The target is a thiol reductase thioredoxin from Actinomycetota.

Target sequence: MLVFFWSERSGPARRMESLLAHLARKERERLRVRRVDVDASPEVAERFKVEVVPTLVLVKNKQALARLEGRTSAPRIEAMLEPHLPPVLALA

Starting nanobody, numbered sequentially along the chain: QVQLQESGGGLVQAGGSLRLSCAASGSTFGIDVMGWYRQAPGKQRELVAAIYRSGDIEYANSVKGRFTISRDNAANTVYLQMNSLKPEDTAVYYCNVLRNIGDGVYRIYWGQGTQVTVSS

Here is the predicted structure of the unmutated complex.
Amino acid sequence: MLVFFWSERSGPARRMESLLAHLARKERERLRVRRVDVDASPEVAERFKVEVVPTLVLVKNKQALARLEGRTSAPRIEAMLEPHLPPVLALA
Amino acid sequence: QVQLQESGGGLVQAGGSLRLSCAASGSTFGIDVMGWYRQAPGKQRELVAAIYRSGDIEYANSVKGRFTISRDNAANTVYLQMNSLKPEDTAVYYCNVLRNIGDGVYRIYWGQGTQVTVSS
């Protein structure tokens, strides 16, 4: 599961939302994307040691496998995900 | 690093008033947003009011007309004047600061919280 940590009070997160919506559609068989408002759920941000926004955390079995802090690009996100996504054949 | 020092909480009768203060110290450059959140037992933390460096202000609907947020940029201090207090305003009130550290990235700071209890 890819978790997007953000704050409604920070600058616009719209570019990140667009990137994540694209990735969620492309990888709908292998990936779930969730959003966490760090101001409303500070305990979740603390659990994953998120101190800056925007931050992406790849979570599996309640453990953080990888993270990207700050604004980023679709290629960087995909490169982070690829080692941890199951093969398509395993999903079939 | 930013340190937040909250003050002004306490016990007050319904209809009464309190003024909360939160002073930010340390690396205070880039503080774009200061605000107050509250959390009652068993509930999710919720926005009460936020004030932006621009002077823009945001209030929760439940406090509009009763609470006033202000900030002193020279002192890096945010205030919450709470009037016409109701028992449902009872919660721990947290100061919140978002510091812009560049390139659209924000570091998040919370105060320790101050208890506000409104008795009927």
């Amino acid at each position: 599961m890819l978790v997007f940590f953000w704050s409604e009070r920070s600058g616009p997160a719209r570019r990140m939302e667009s990137l994540l919506a694209h990735l969620a559609r492309k990888e709908r068989e292998r990936l779930r994307v969730r959003r966490v408002d760090v101001d409303a759920s500070p305990e979740v941000a603390e659990r994953f040691k998120v101190e800056v926004v925007p931050t992406l955390v790849l979570v599996k079995n309640k453990q953080a496998l990888a993270r990207l802090e700050g604004r980023t690009s679709a290629p960087r996100i995909e490169a982070m995900l690829e080692p941890h996504l199951p093969p398509v054949l395993a999903l079939a | 690093q930013v340190q937040l020092q909250e003050s002004g909480g306490g016990l007050v009768q319904a209809g009464g008033s309190l003024r909360l203060s939160c002073a930010a110290s340390g690396s205070t450059f880039g503080i774009d947003v200061m605000g107050w959140y509250r959390q009652a037992p068993g509930k999710q933390r919720e926005l009460v009011a936020a004030i932006y460096r621009s002077g823009d202000i945001e209030y929760a609907n439940s406090v509009k007309g009763r609470f006033t947020i202000s900030r002193d940029n020279a002192a890096n201090t945010v205030y919450l004047q709470m009037n016409s207090l109701k028992p449902e305003d009872t919660a721990v009130y947290y100061c919140n600061v978002l510091r812009n550290i560049g390139d659209g990235v924000y570091r998040i700071y919370w105060g320790q919280g101050t208890q506000v209890t409104v008795s009927s």

Every structure and binding outcome here is a computed prediction, with no measured affinity behind it.

## Mutant 1: T28I

What happens when T28I puts a greasier side chain into the nanobody's CDR1?

Result: The swap is predicted to be tolerated. Neither threonine nor isoleucine makes steady contact with the target, so the extra hydrocarbon has no evident partner. The starting sequence remains the working design, the best so far and the basis for the next mutant.

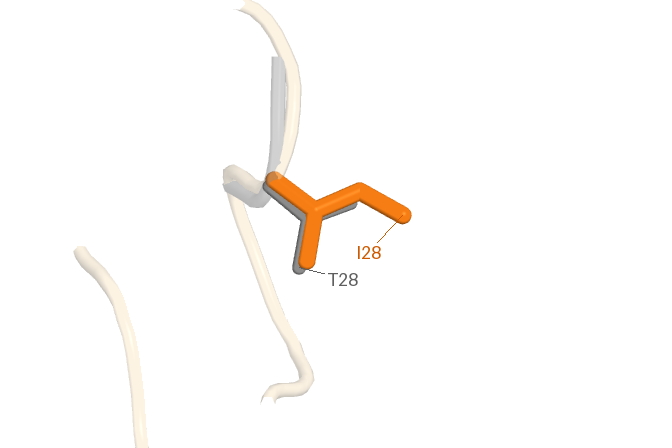
Close-up of T28I with the old side chain in gray and the new one in orange; target residues, blue in these close-ups, are too distant to appear here. Throughout, dashed lines are the polar contacts of just the one model drawn; a bond that most other predictions lack is treated as absent in the text.

## Mutant 2: Y106F

Does CDR3 need the hydroxyl group that Y106F removes?

Result: Predicted affinity is about the same. Like tyrosine, phenylalanine rests against the target's S10 and forms a backbone hydrogen bond with its V53. It also reaches target P12, while the binder's L98 loses touch with S10. The hydroxyl appears dispensable, but removing it brings no gain, and Y106 stays.

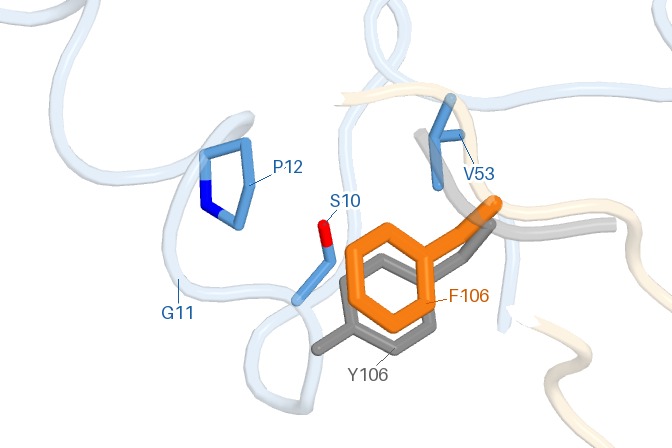
Y106F beside target residues S10, G11, P12 and V53.

## Mutant 3: F29S + D32N + V105T + Y106G

How does the nanobody respond to F29S + D32N in CDR1 together with V105T + Y106G in CDR3?

Result: Computed binding goes down sharply, and the mutant is dropped. In the working design, F29 and D32 have no steady target contact, V105 lies against target V52, and Y106 meets target S10 and V53. The mutant cannot be placed reliably on the target. Trading a ring for flexible glycine may loosen CDR3, but four simultaneous swaps leave the cause open.

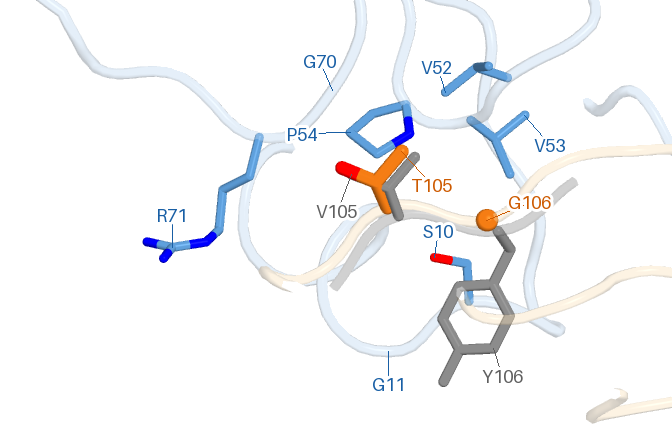
The V105T and Y106G swaps, with target S10, G11, V52, V53, P54, G70 and R71.

## Mutant 4: E58L

Can CDR2 exchange an acid for a hydrophobic residue through E58L?

Result: The swap is predicted to impair binding. E58 forms a salt bridge with R9, on a target helix, and leucine cannot pair with that positive charge. Losing the bridge with nothing in return is a plausible cause, though the mutant's binding mode is too uncertain to confirm it. The working design keeps E58.

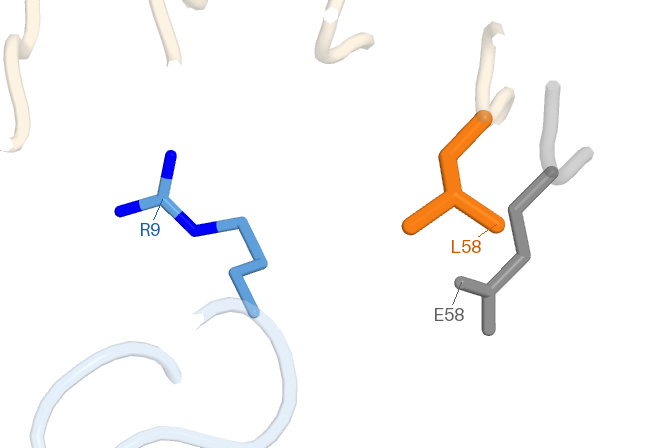
E58L and the target's R9.

## Mutant 5: Y106D

What if Y106D replaces the CDR3 ring with a short, acidic side chain?

Result: Predicted affinity is higher. Aspartate keeps tyrosine's contact with target S10 and its backbone bond to target V53, and adds a hydrogen bond to S10. A carboxylate is a good partner for a serine hydroxyl, which may explain part of the gain.

Other binder residues shift too. Y37 gains a hydrogen bond to target R9, L47 settles against the same arginine, and G104 makes a backbone bond with target R71. Meanwhile, R107 loses its salt bridge to target E51 and its contact with target V52. Y106D joins the working design.

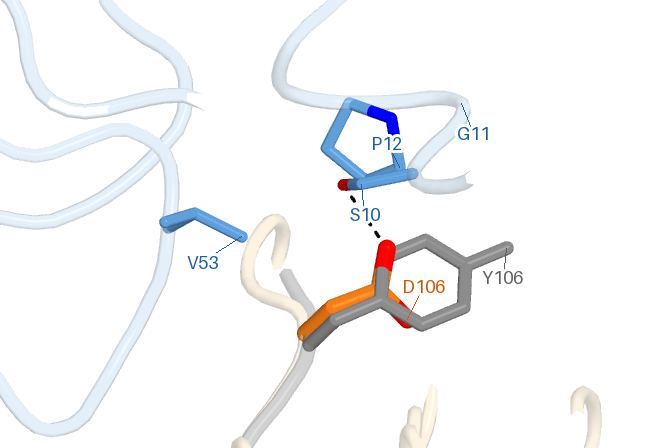
Y106D with the target's S10, G11, P12 and V53.

## Mutant 6: A50T

How does the larger, polar side chain of A50T fare in CDR2?

Result: Computed binding goes down. The binder's A50 only grazes target R9, whereas threonine presses against it and forms a hydrogen bond. The binder's Y37 and N96 also gain contacts with R9, and its Q44 bonds to the backbone of target A40.

However, the binder's E58 loses its salt bridge to R9, L47 loses its contact there, and W110 parts from target D39. In this setting, the new contacts apparently fail to repay those losses. The swap is set aside.

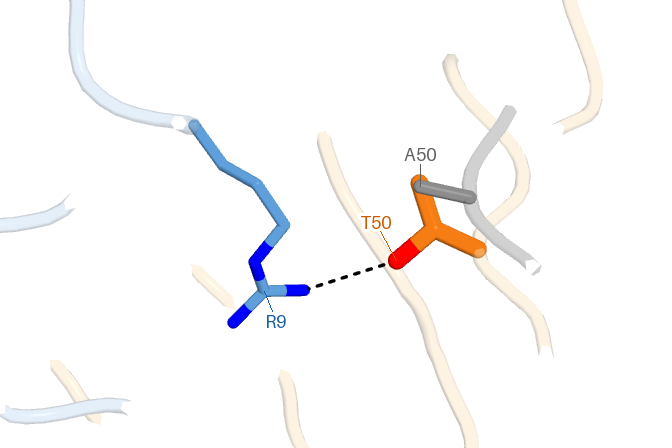
A50T next to target R9.

## Mutant 7: V105T

What does V105T, which trades a methyl for a hydroxyl in CDR3, do by itself?

Result: It is predicted to be advantageous. Threonine has much the same branched shape as valine, keeps the contact with target V52, and adds one with target G70. The binder's R107 regains its salt bridge to target E51 and its contact with V52, although I108 slips away from V52.

No hydrogen bond appears for the new hydroxyl, so the benefit may come from a better seating of the loop. The working design now carries V105T + Y106D.

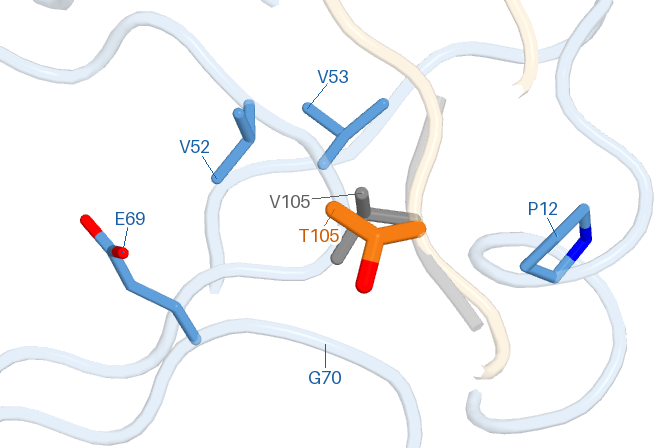
V105T among target residues P12, V52, V53, E69 and G70.

## Mutant 8: I108L

Does it matter where the side chain branches, as I108L tests in CDR3?

Result: Predicted affinity barely changes. Both residues sit against the target's V38 and V53 and form a backbone hydrogen bond with its E51; leucine also touches target V52. This patch of valines seems to accept either hydrophobic shape. I108 is retained.

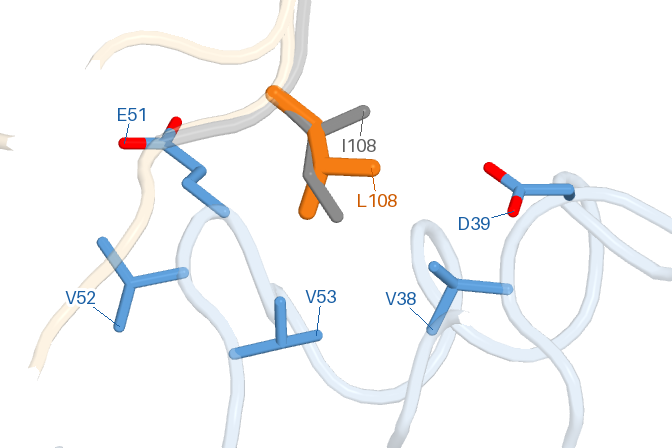
I108L with target V38, D39, E51, V52 and V53.

## Mutant 9: R107Y

Can an aromatic ring stand in for a CDR3 arginine, as in R107Y?

Result: The swap is predicted to be damaging. Arginine lies along the target's E51 and V52 and forms a salt bridge with E51. Tyrosine keeps only the V52 contact, suggesting that bulk does not make up for the missing charge. R107 remains in the working design.

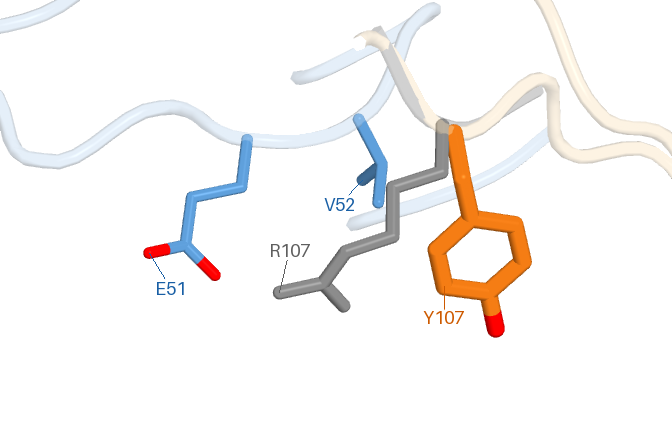
R107Y beside target E51 and V52.

## Mutant 10: R53S + G104P + D106Y + I108N

What comes of combining R53S in CDR2 with G104P + D106Y + I108N in CDR3?

Result: Predicted affinity is far lower, and none of these swaps is adopted. The binder's R53 has no steady target contact, but G104, D106 and I108 make backbone bonds with target R71, V53 and E51, respectively. No dependable model of the mutant complex emerges. Proline restricts the backbone and lacks an amide hydrogen, and polar asparagine seems a poor match for the target's valines, but neither can be singled out.

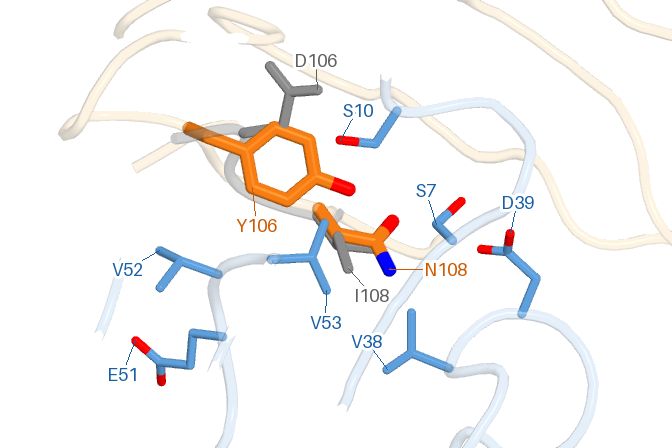
D106Y and I108N laid onto the earlier design's pose, with target S7, S10, V38, D39, E51, V52 and V53.

## Mutant 11: R99K

Is one basic residue as good as another when R99K alters CDR3?

Result: Computed binding holds roughly level. Neither side chain engages the target steadily, and the charge is preserved. The binder's R107 lies less closely against target E51 but keeps the salt bridge. The working design is unchanged.

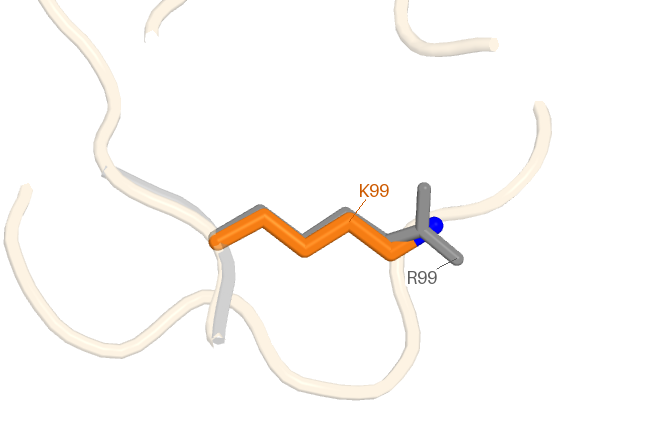
Close-up of R99K, with no target residue near enough to be drawn.

## Mutant 12: D106G

What happens when D106G removes this CDR3 side chain altogether?

Result: The swap is predicted to impair binding severely and is discarded. Aspartate hydrogen-bonds to target S10, touches S10 and P12, and pairs its backbone with target V53. With glycine, the nanobody finds no convincing position on the target.

Tyrosine, phenylalanine and aspartate all support a bound model, so the need is probably for a side chain that rests on S10 and steadies the backbone. Glycine here may also have contributed to the outcome of mutant 3.

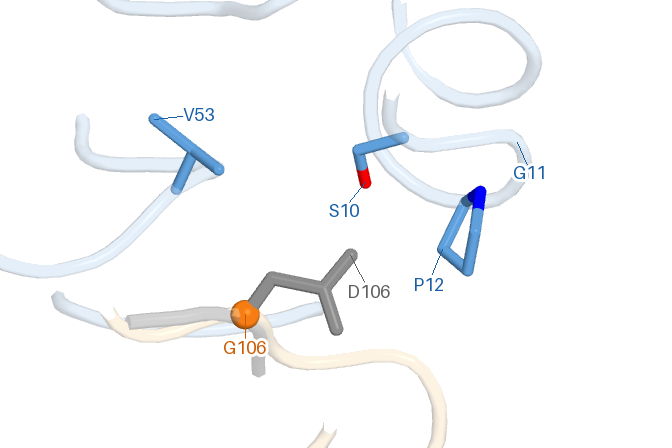
D106G with target residues S10, G11, P12 and V53.

## Mutant 13: R107K

How does lysine compare with arginine when R107K is made in CDR3?

Result: The exchange is predicted to be tolerated. Lysine preserves both the salt bridge to target E51 and the contact with target V52. Set beside R107Y, this suggests that a positive charge on a long side chain matters more than arginine's particular shape. With no gain to bank, R107 stays.

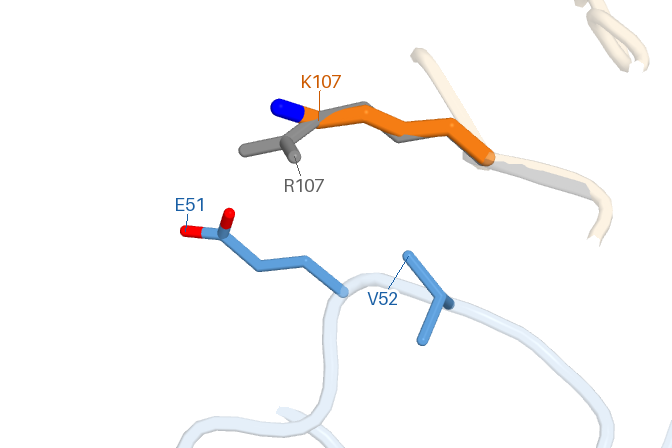
R107K next to the target's E51 and V52.

## Mutant 14: G104Q + D106A + R107D + I108V

How does CDR3 handle G104Q + D106A + R107D + I108V all at once?

Result: Computed binding goes down steeply. The original residues contact target R71, S10, P12, V38 and the stretch from E51 to V53, while the mutant's placement is unresolved. Alanine cannot make aspartate's hydrogen bond to S10, and R107D would put an acid beside the acidic E51. Either could hurt, but their effects cannot be separated from those of the other swaps. The working design stands.

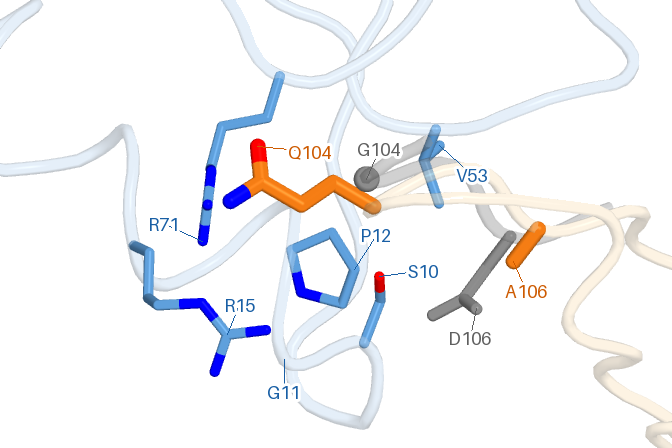
G104Q and D106A laid onto the earlier design's pose, with target S10, G11, P12, R15, V53 and R71.

## Mutant 15: G104W

What does the large indole ring of G104W do in CDR3?

Result: Predicted affinity is lower. Tryptophan keeps glycine's backbone bond with target R71 and adds contacts with R71 and P12, while the binder's V33 loses touch with target R9. The contacts alone do not clearly explain the decline; the loop may prefer a backbone shape that glycine adopts more easily. G104 is kept.

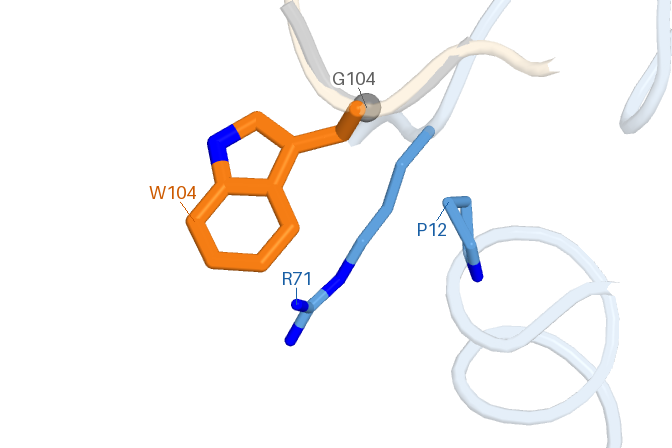
G104W with target P12 and R71.

## Mutant 16: R107L

Will a nonpolar side chain serve in CDR3 if R107L is introduced?

Result: The swap is predicted to be highly damaging. Leucine still touches target V52 but cannot form arginine's salt bridge to target E51, and the binder's T105 loses its contact with target G70. Both uncharged single replacements at 107 fare worse while lysine holds level, which points to the charge as the useful feature. The working design keeps its arginine.

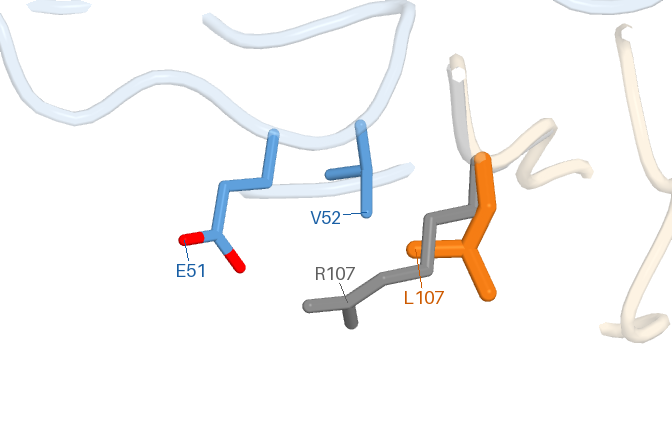
R107L alongside target E51 and V52.

## Mutant 17: A50T + I57T + D103Y + D106Y

What follows from pairing A50T + I57T in CDR2 with D103Y + D106Y in CDR3?

Result: The combination is predicted to improve binding and becomes the working design. T50 rests against target R9, which alanine only grazed. Position 57 has no steady target contact either way, and Y103, like the aspartate before it, only brushes target R71. Y106 gives up the hydrogen bond to target S10 and the P12 contact, but still lies against S10 and pairs its backbone with target V53.

In the framework, Y37 shifts its hydrogen bond to the backbone of target D39 and meets target P42, and R45 gains a hydrogen bond involving backbone with target E43. The binder's E58 loses its bridge to R9, and L98 leaves S10.

No single swap can take the credit. A50T alone lowered predicted affinity, and aspartate previously outperformed tyrosine at 106, so these preferences may depend on the surrounding sequence.

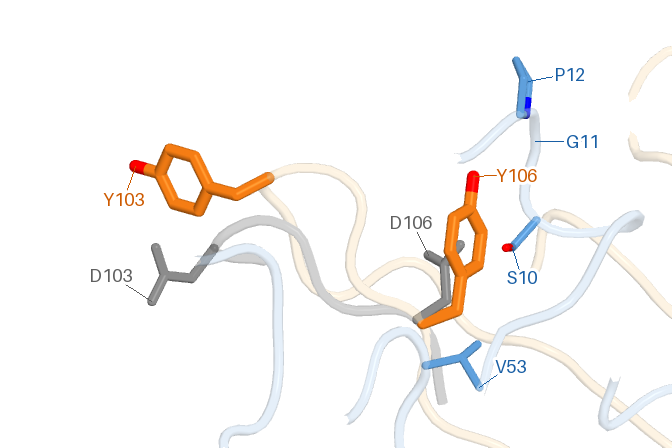
D106Y and D103Y, with target S10, G11, P12 and V53.

## Mutant 18: Y52L

Can leucine take the place of a CDR2 ring in Y52L?

Result: Predicted affinity is much lower, and the swap is not kept. Both the binder's Y52 and its replacement touch target R9. With leucine, the binder's L47 loses R9 and R45 loses its bond to target E43, although Y37 gains a hydrogen bond to target D39. An aromatic face can interact favorably with arginine's flat, charged end, and leucine's inability to do so may explain the drop.

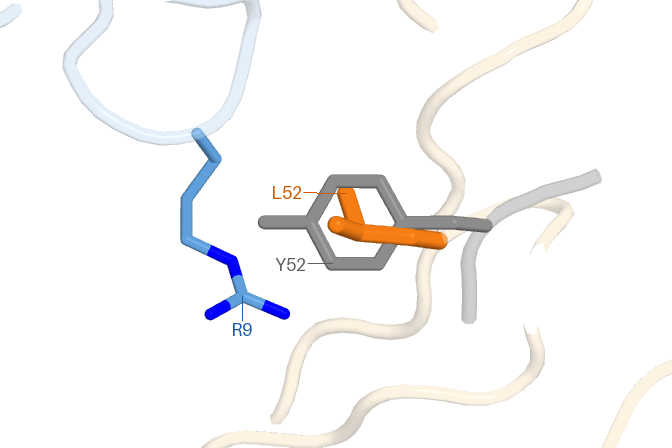
Y52L beside the target's R9.

## What this target wants from a binder

The best design is mutant 17. It differs from the start by A50T + I57T + D103Y + V105T, with position 106 back at tyrosine. Its predicted affinity is far higher than the starting nanobody's, and its interface is modelled with confidence.

Final sequence: QVQLQESGGGLVQAGGSLRLSCAASGSTFGIDVMGWYRQAPGKQRELVATIYRSGDTEYANSVKGRFTISRDNAANTVYLQMNSLKPEDTAVYYCNVLRNIGYGTYRIYWGQGTQVTVSS

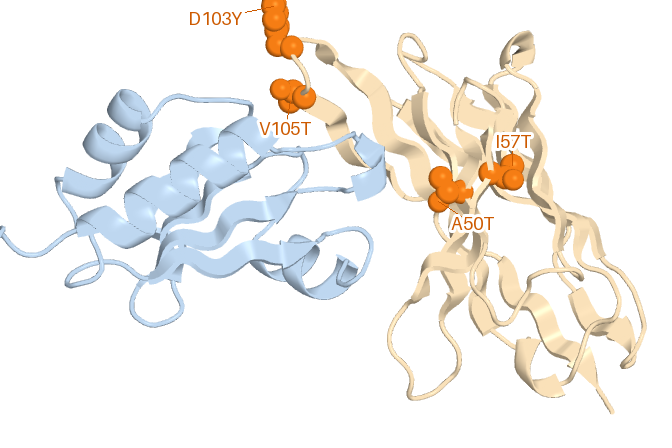
The final complex, with the target in pale blue, the binder in pale orange and the side chains that differ from the start as orange spheres.

The predictions favor a snug surround for target R9. The binder's V33, L47, T50, Y52 and L98 lie against it, and N96 supplies a hydrogen bond. The ring at 52 is strongly preferred to leucine. E58 is better left in place than changed to leucine, although the best design does without its salt bridge.

They also favor a CDR3 whose backbone pairs with the target's loop, through 106 to target V53 and 108 to target E51. The preferred residues are glycine at 104, threonine at 105, arginine or lysine at 107, and isoleucine or leucine at 108. Position 106 needs a side chain against target S10, and can be aromatic or aspartate depending on context.

The framework completes the modelled interface, with the binder's Y37, R45 and W110 meeting target D39, P42, E43 and E46, including a salt bridge from R45 to E46. These positions were never varied, so their preferences are unknown.

The predictions argue against glycine at 106, an uncharged residue at 107 and tryptophan at 104, while the swaps at 28 and 99, away from the target, offer no gain. Extra contacts alone are a poor guide, since both A50T by itself and G104W add some while computed binding goes down.